Nanobody variants against a Dyadobacter resolvase domain

The target was the N-terminal domain of a Dyadobacter resolvase: MFIGYLPYGAEDIFLEKLQMAGCHQIIKESEAGSNAGLMRLIDSLNEGDVLILCHSSHAGTELDFLNVLIRVGCKCAHFVSIDQDLDTLRDTTFHCAEASH

The starting nanobody was: QVQLVESGGGMVQPGGSLRLSCAASGFTFSSIAMSWVRRAPGKGPEWVSTILVPSGEWDYADSVKGRFTISRDNAKNTLYLQMNSLKPEDTALYYCAKLTSYRGIYQFYWGQGTQVTVSS

Here is the predicted structure of the unmutated complex.
Amino acid sequence: MFIGYLPYGAEDIFLEKLQMAGCHQIIKESEAGSNAGLMRLIDSLNEGDVLILCHSSHAGTELDFLNVLIRVGCKCAHFVSIDQDLDTLRDTTFHCAEASH
Amino acid sequence: QVQLVESGGGMVQPGGSLRLSCAASGFTFSSIAMSWVRRAPGKGPEWVSTILVPSGEWDYADSVKGRFTISRDNAKNTLYLQMNSLKPEDTALYYCAKLTSYRGIYQFYWGQGTQVTVSS
């Protein structure tokens, strides 16, 4: 499942980009200065889901972004930034197949 | 090639303690985050704790806050998880996970896991 995320107050152009990327769902952050909606979205991810952002900075600070990357990986899900500054689908040493259902 | 090896699991009674270790081996790496993840019987992966390597900042899942402590020893290239006040619901296969960056490319690594069993 392709799931897009937008930070609070994101411009409509970014919504359009996520729609063109084929997101089945787009979650918008509801509070300024918060990524709580993003953290809840990641907790709900299933194995093989794809979380899509327009920019890595939409996750928050650099530290927020790094935490997002490892949490998405911990779900055996995928992360894509449309600006192509990221490739998170590299070599894993473990598959979560038993847990994915 | 980077490998992660977890150890320190075992059987303990409720209220007991264990300390898990995760040793990285292979070539020198640029770690940016390390994490503990667990998988209980019949369930999906559950995030436990993360430590950010550049800053040393950390966070915990609500279910383990106050009982578990993440730490690392850079000299030994080892990640730790101190688990206190263990409960039967902590029974799981515990994995360490690592996020690295090499020439602008992010890579994600998992270990094989170490079993923790909490029962009387």

The site combined a largely hydrophobic helical stretch of the target, E62 to K75, with strand residue L86 and a loop from D91 to S100. Numbering is sequential along each chain rather than by an antibody scheme, and every mutation belongs to the nanobody. All structures and changes in binding were computed, and none was checked by experiment. Each round was compared with the reference, the best design up to that point.

We began with A33S in CDR1, where alanine just grazed the target's I70. The verdict was a probable impairment. No reliable pose emerged, but a hydroxyl may be unwelcome beside this nonpolar surface.

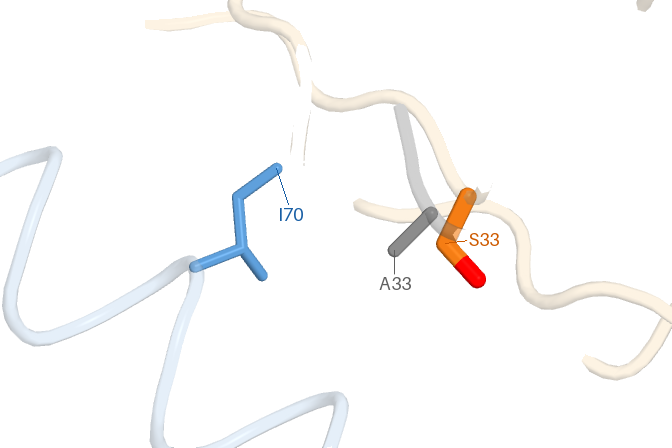
A33S laid onto the earlier pose, with the old side chain gray, the new one orange and target I70 blue. Throughout, dashed lines are the polar contacts of just the one model drawn; the text counts only contacts that most of the models share.

Next came Y106R in CDR3, where tyrosine rested against target F65, L69 and L86. When it was introduced, predicted binding declined sharply. The complex could not be placed with confidence; plausibly, a charged side chain suited that hydrophobic patch poorly.

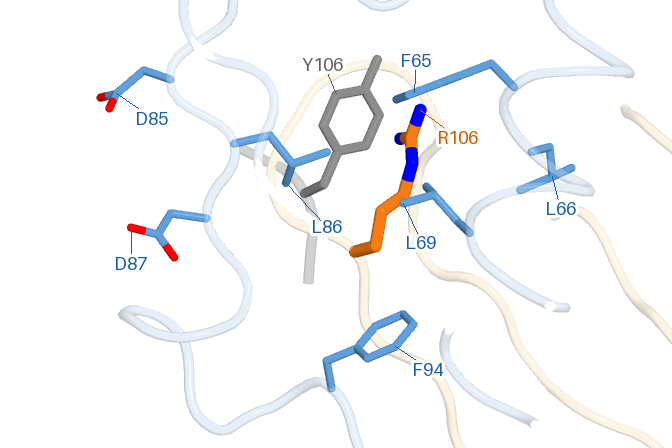
Y106R near target F65, L69 and L86.

Y106N replaced the same ring with a small, neutral amide. Basically, it pushed predicted binding far downward, again without a trustworthy pose. Together, the two replacements suggested that the patch needed a broad nonpolar face.

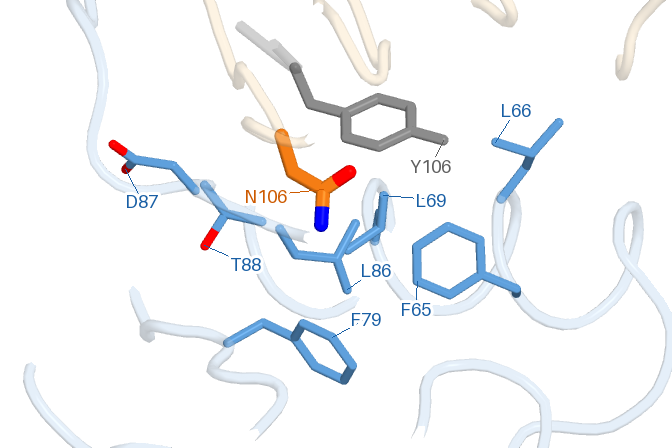
Y106N laid onto the earlier pose, near target F65, L69 and L86.

A33Y returned to the alanine beside target I70. This mutant's computed binding was greatly diminished, and its pose uncertain. Serine and tyrosine both add size and a hydroxyl, so the position seemed to prefer something small and nonpolar.

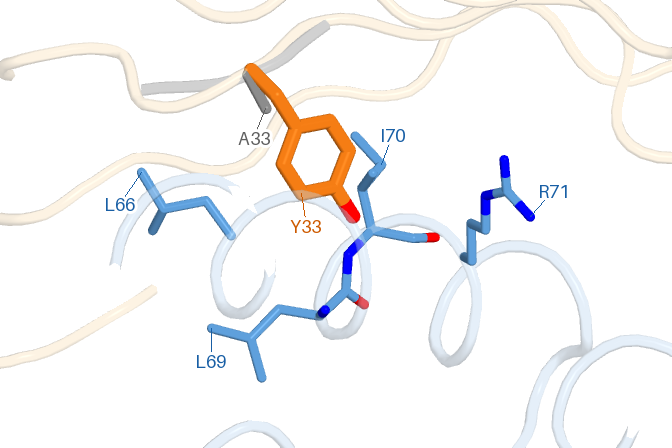
A33Y laid onto the earlier pose, near target L66, L69, I70 and R71.

E57I changed a CDR2 glutamate that brushed target L63. The result was a probable impairment, leaving the starting design as the reference. Isoleucine might seem a natural partner for leucine, and there was no dependable structure to explain the loss.

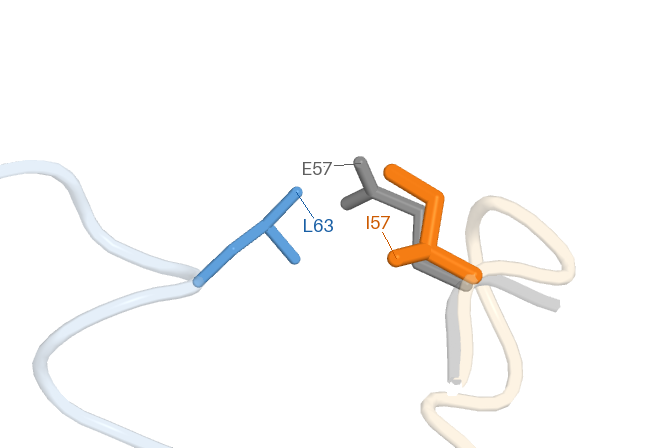
E57I laid onto the earlier pose, beside target L63.

F108L altered a CDR3 ring lying against target I70, G73 and C74. With this mutation, predicted binding improved, and the variant became the reference. The pose shifted: leucine kept target I70 and G73 and exchanged C74 for F94, while nanobody A33 met target L66. The smaller hydrophobic side chain probably let the surfaces settle together better.

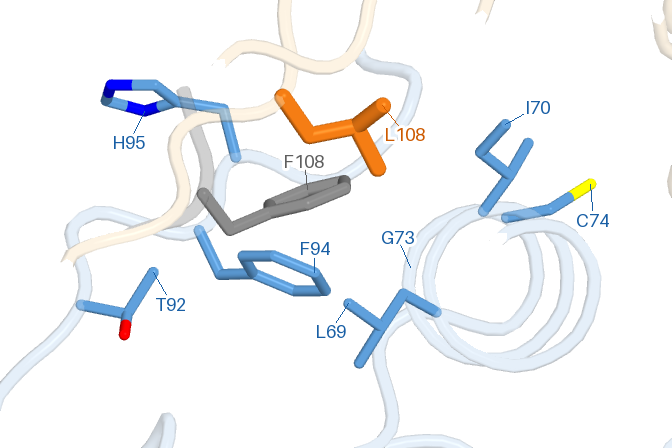
F108L among target I70, G73, C74 and F94.

On that background, Q107S shortened a CDR3 glutamine in faint contact with target T93. It drove predicted binding steeply downward and was set aside. No convincing pose was obtained, and so faint a contact hardly explained the drop.

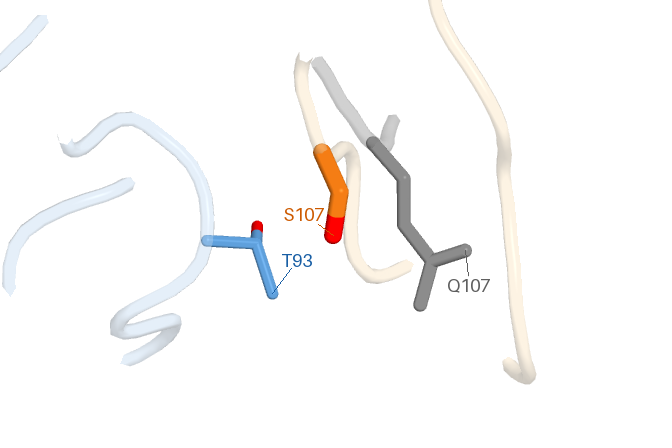
Q107S beside target T93.

P54D replaced a CDR2 proline that had no consistent contact with the target. The mutant's expected binding was much diminished, with its placement unresolved. Proline restricts the backbone, so the cost may have come through loop shape, although the new charge could also have mattered.

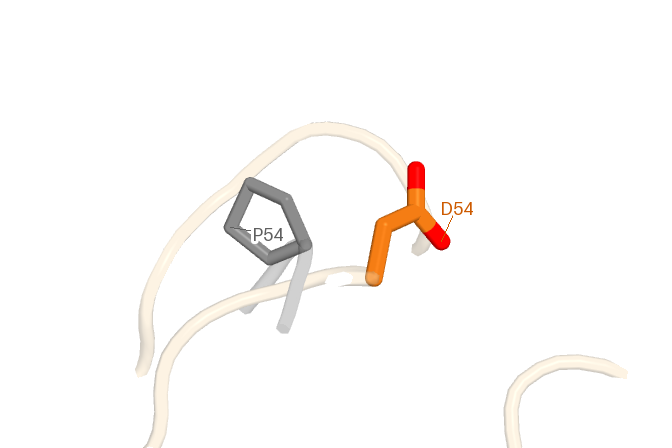
P54D, with no target residue close enough to be drawn.

I105S changed a CDR3 isoleucine that lightly touched target D91. It was a probable improvement and joined F108L in the reference. Serine touched D91 just as lightly, but the backbone of nanobody L108 now formed hydrogen bonds with the backbone of target T93 and H95, and nanobody Y109 leaned on that histidine. The benefit therefore looked indirect, perhaps through better alignment of the two loops.

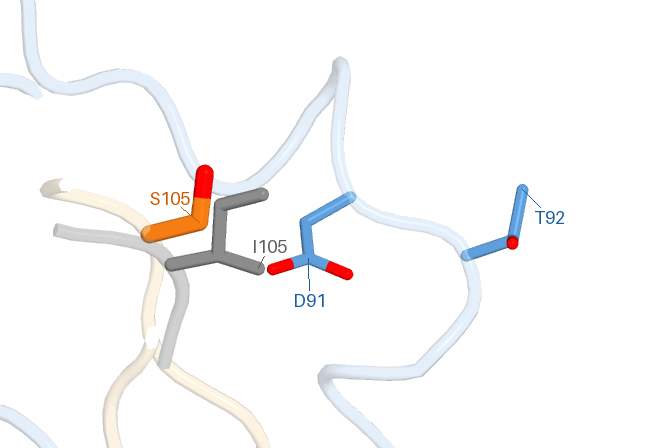
I105S near target D91 and T92.

The next round combined M34D+S105I+Q107S. Beforehand, M34 in CDR1 had no lasting target contact, S105 grazed target D91, and Q107 rested on target T93. When these went in together, predicted binding improved. The new reference kept F108L, took M34D and Q107S, and returned to isoleucine at 105. That isoleucine packed against target D91, S107 both touched and hydrogen-bonded to target T93, and nanobody L52 reached target E62.

Notice that this design differed from the earlier Q107S variant only by M34D. Aspartate thus made the difference in that background, apparently indirectly, since it too made no steady target contact. This position usually faces a nanobody's core, where charge can destabilize the fold, so I would be wary of generalizing.

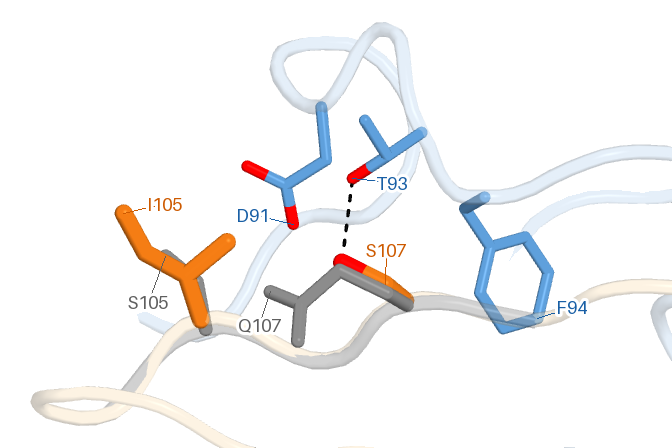
Q107S and S105I near target D91, T93 and F94.

L108Y replaced the leucine that contacted target I70 and F94 and made the backbone bonds to target T93 and H95. It sent predicted binding a long way down. Tyrosine touched target I70, G73 and F94, but the pose moved and those bonds disappeared, as did the packing of nanobody L52, S107 and Y109 against target E62, T93 and H95, respectively. As with phenylalanine, an aromatic ring seemed too bulky here.

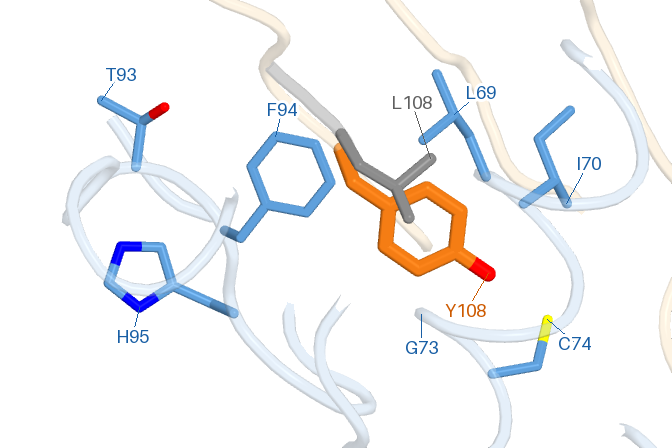
L108Y among target I70, G73, T93, F94 and H95.

A97F enlarged an alanine at the base of CDR3 that scarcely reached target I70. This mutant's modelled binding was diminished. The ring packed against target I70 and C74, but nanobody W110 lost target C74 while gaining F94. Nanobody S107 also let go of target T93, which bonded to the backbone of nanobody Y106 instead. The added bulk apparently displaced contacts worth more than those it created.

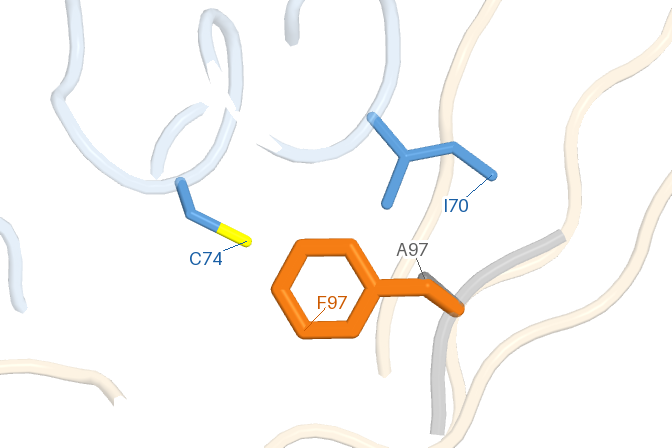
A97F beside target I70 and C74.

Then came S55T+I105T+Y106N. S55 in CDR2 had no regular target partner, I105 lay against target D91, and Y106 covered target F65, L69 and L86. The outcome was a probable large impairment, with no credible pose. Y106N had been costly alone in an earlier background, making it the likeliest cause, though this round could not separate the contributions.

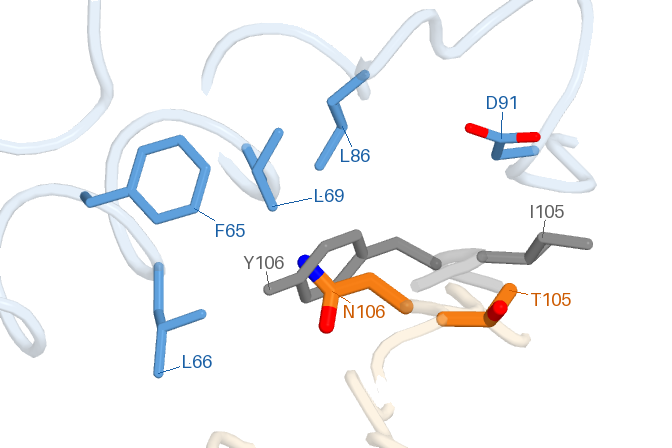
Y106N and I105T near target F65, L69, L86 and D91.

S107R changed the serine that touched and hydrogen-bonded to target T93. Once it was introduced, computed binding fell sharply. Arginine kept both interactions, and nanobody L108 gained contact with target G73. However, L108 lost its backbone bonds to target T93 and H95, and nanobody Y109 left that histidine. The long, charged side chain may have disturbed the pairing of the loops.

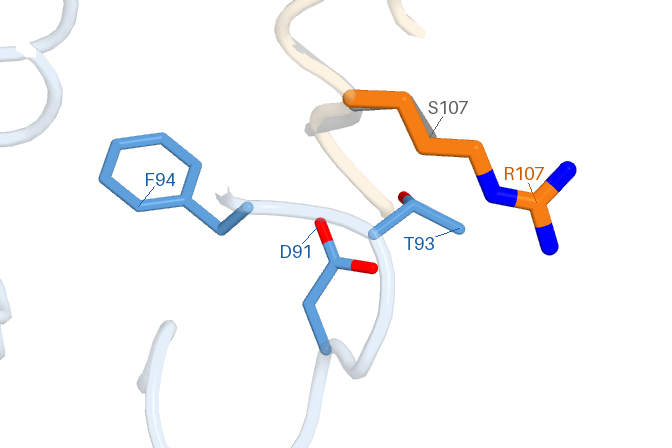
S107R near target D91, T93 and F94.

L99Y replaced a CDR3 leucine nestled against target L66, L69 and I70. Basically, it pushed expected binding far lower. No pose could be trusted, but a larger ring with a polar tip probably fitted poorly among these aliphatic side chains.

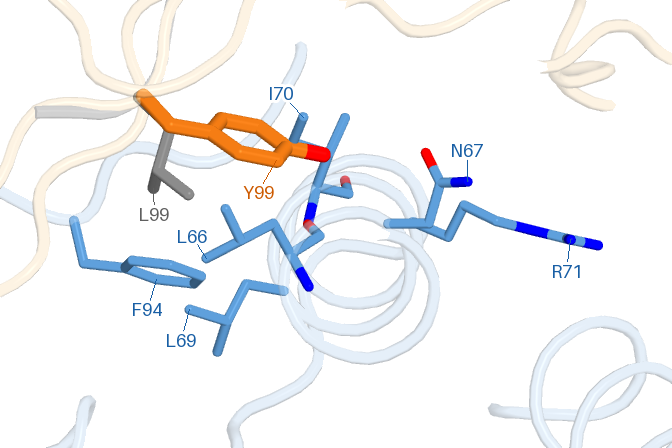
L99Y laid onto the earlier pose, near target L66, L69 and I70.

T50Y altered a CDR2 threonine that touched target L63 and hydrogen-bonded to target N67. The mutant's predicted binding was greatly diminished. Tyrosine packed against target N67 and I70 without that bond, and nanobody Y95 reached target A97. Meanwhile, nanobody W47 lost both its bond and its packing with target N67, and nanobody S35 lost target I70. The ring seemingly crowded out its neighbors.

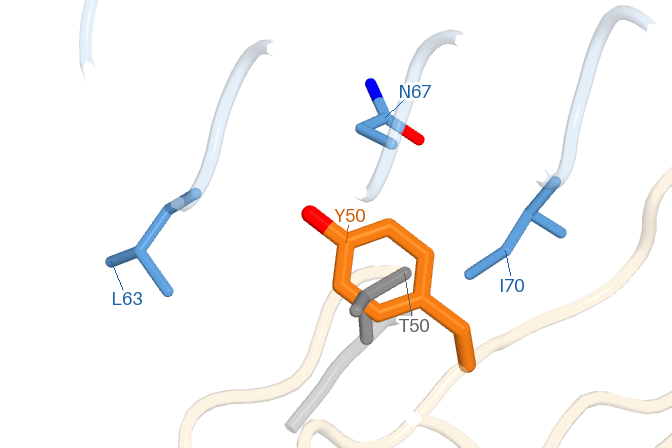
T50Y among target L63, N67 and I70.

W58T+L99Y+I105T changed a CDR2 tryptophan skimming target L63, the leucine on target L66, L69 and I70, and the isoleucine on target D91. It was a probable severe impairment, and the geometry remained uncertain. L99Y alone had caused a large drop from the same reference and could account for this one; the roles of its companions stayed unknown.

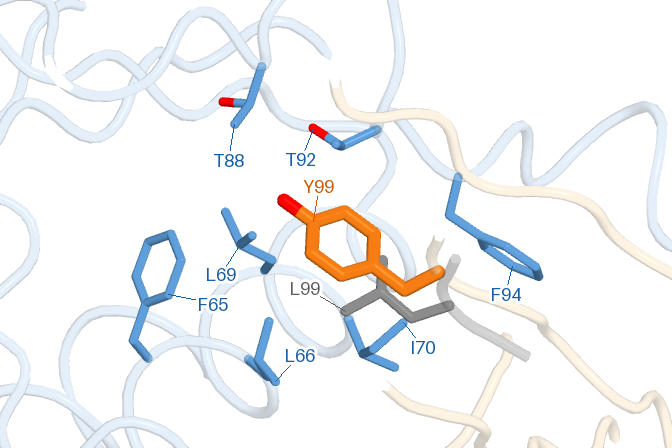
L99Y near target L66, L69, I70 and F94.

The best design overall was M34D+Q107S+F108L, with a confidently modelled interface and predicted binding far better than the start's: QVQLVESGGGMVQPGGSLRLSCAASGFTFSSIADSWVRRAPGKGPEWVSTILVPSGEWDYADSVKGRFTISRDNAKNTLYLQMNSLKPEDTALYYCAKLTSYRGIYSLYWGQGTQVTVSS

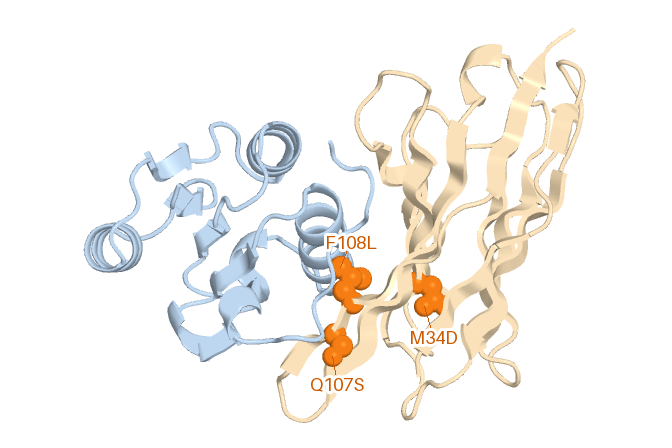
The final complex, with the target pale blue, the nanobody pale orange and side chains differing from the start as orange spheres.

So what did this target want? Along its helical face, the predictions favored closely fitted nonpolar surfaces: nanobody Y106 over target F65, L69 and L86, nanobody L99 against target L66, L69 and I70, and nanobody L108 between target I70 and F94. Framework residues V37, P45 and W110 covered target C74, while nanobody W47 and T50 supplied hydrogen bonds to target N67.

At the target's loop, they favored backbone pairing from nanobody position 108 to target T93 and H95, with a small serine at nanobody 107, though only alongside M34D. They also favored keeping the nanobody's alanines at 33 and 97, along with P54 and E57. What they disfavored in the binder was aromatic bulk at 33, 50, 97, 99 or 108, arginine at 107, and giving up the ring at 106.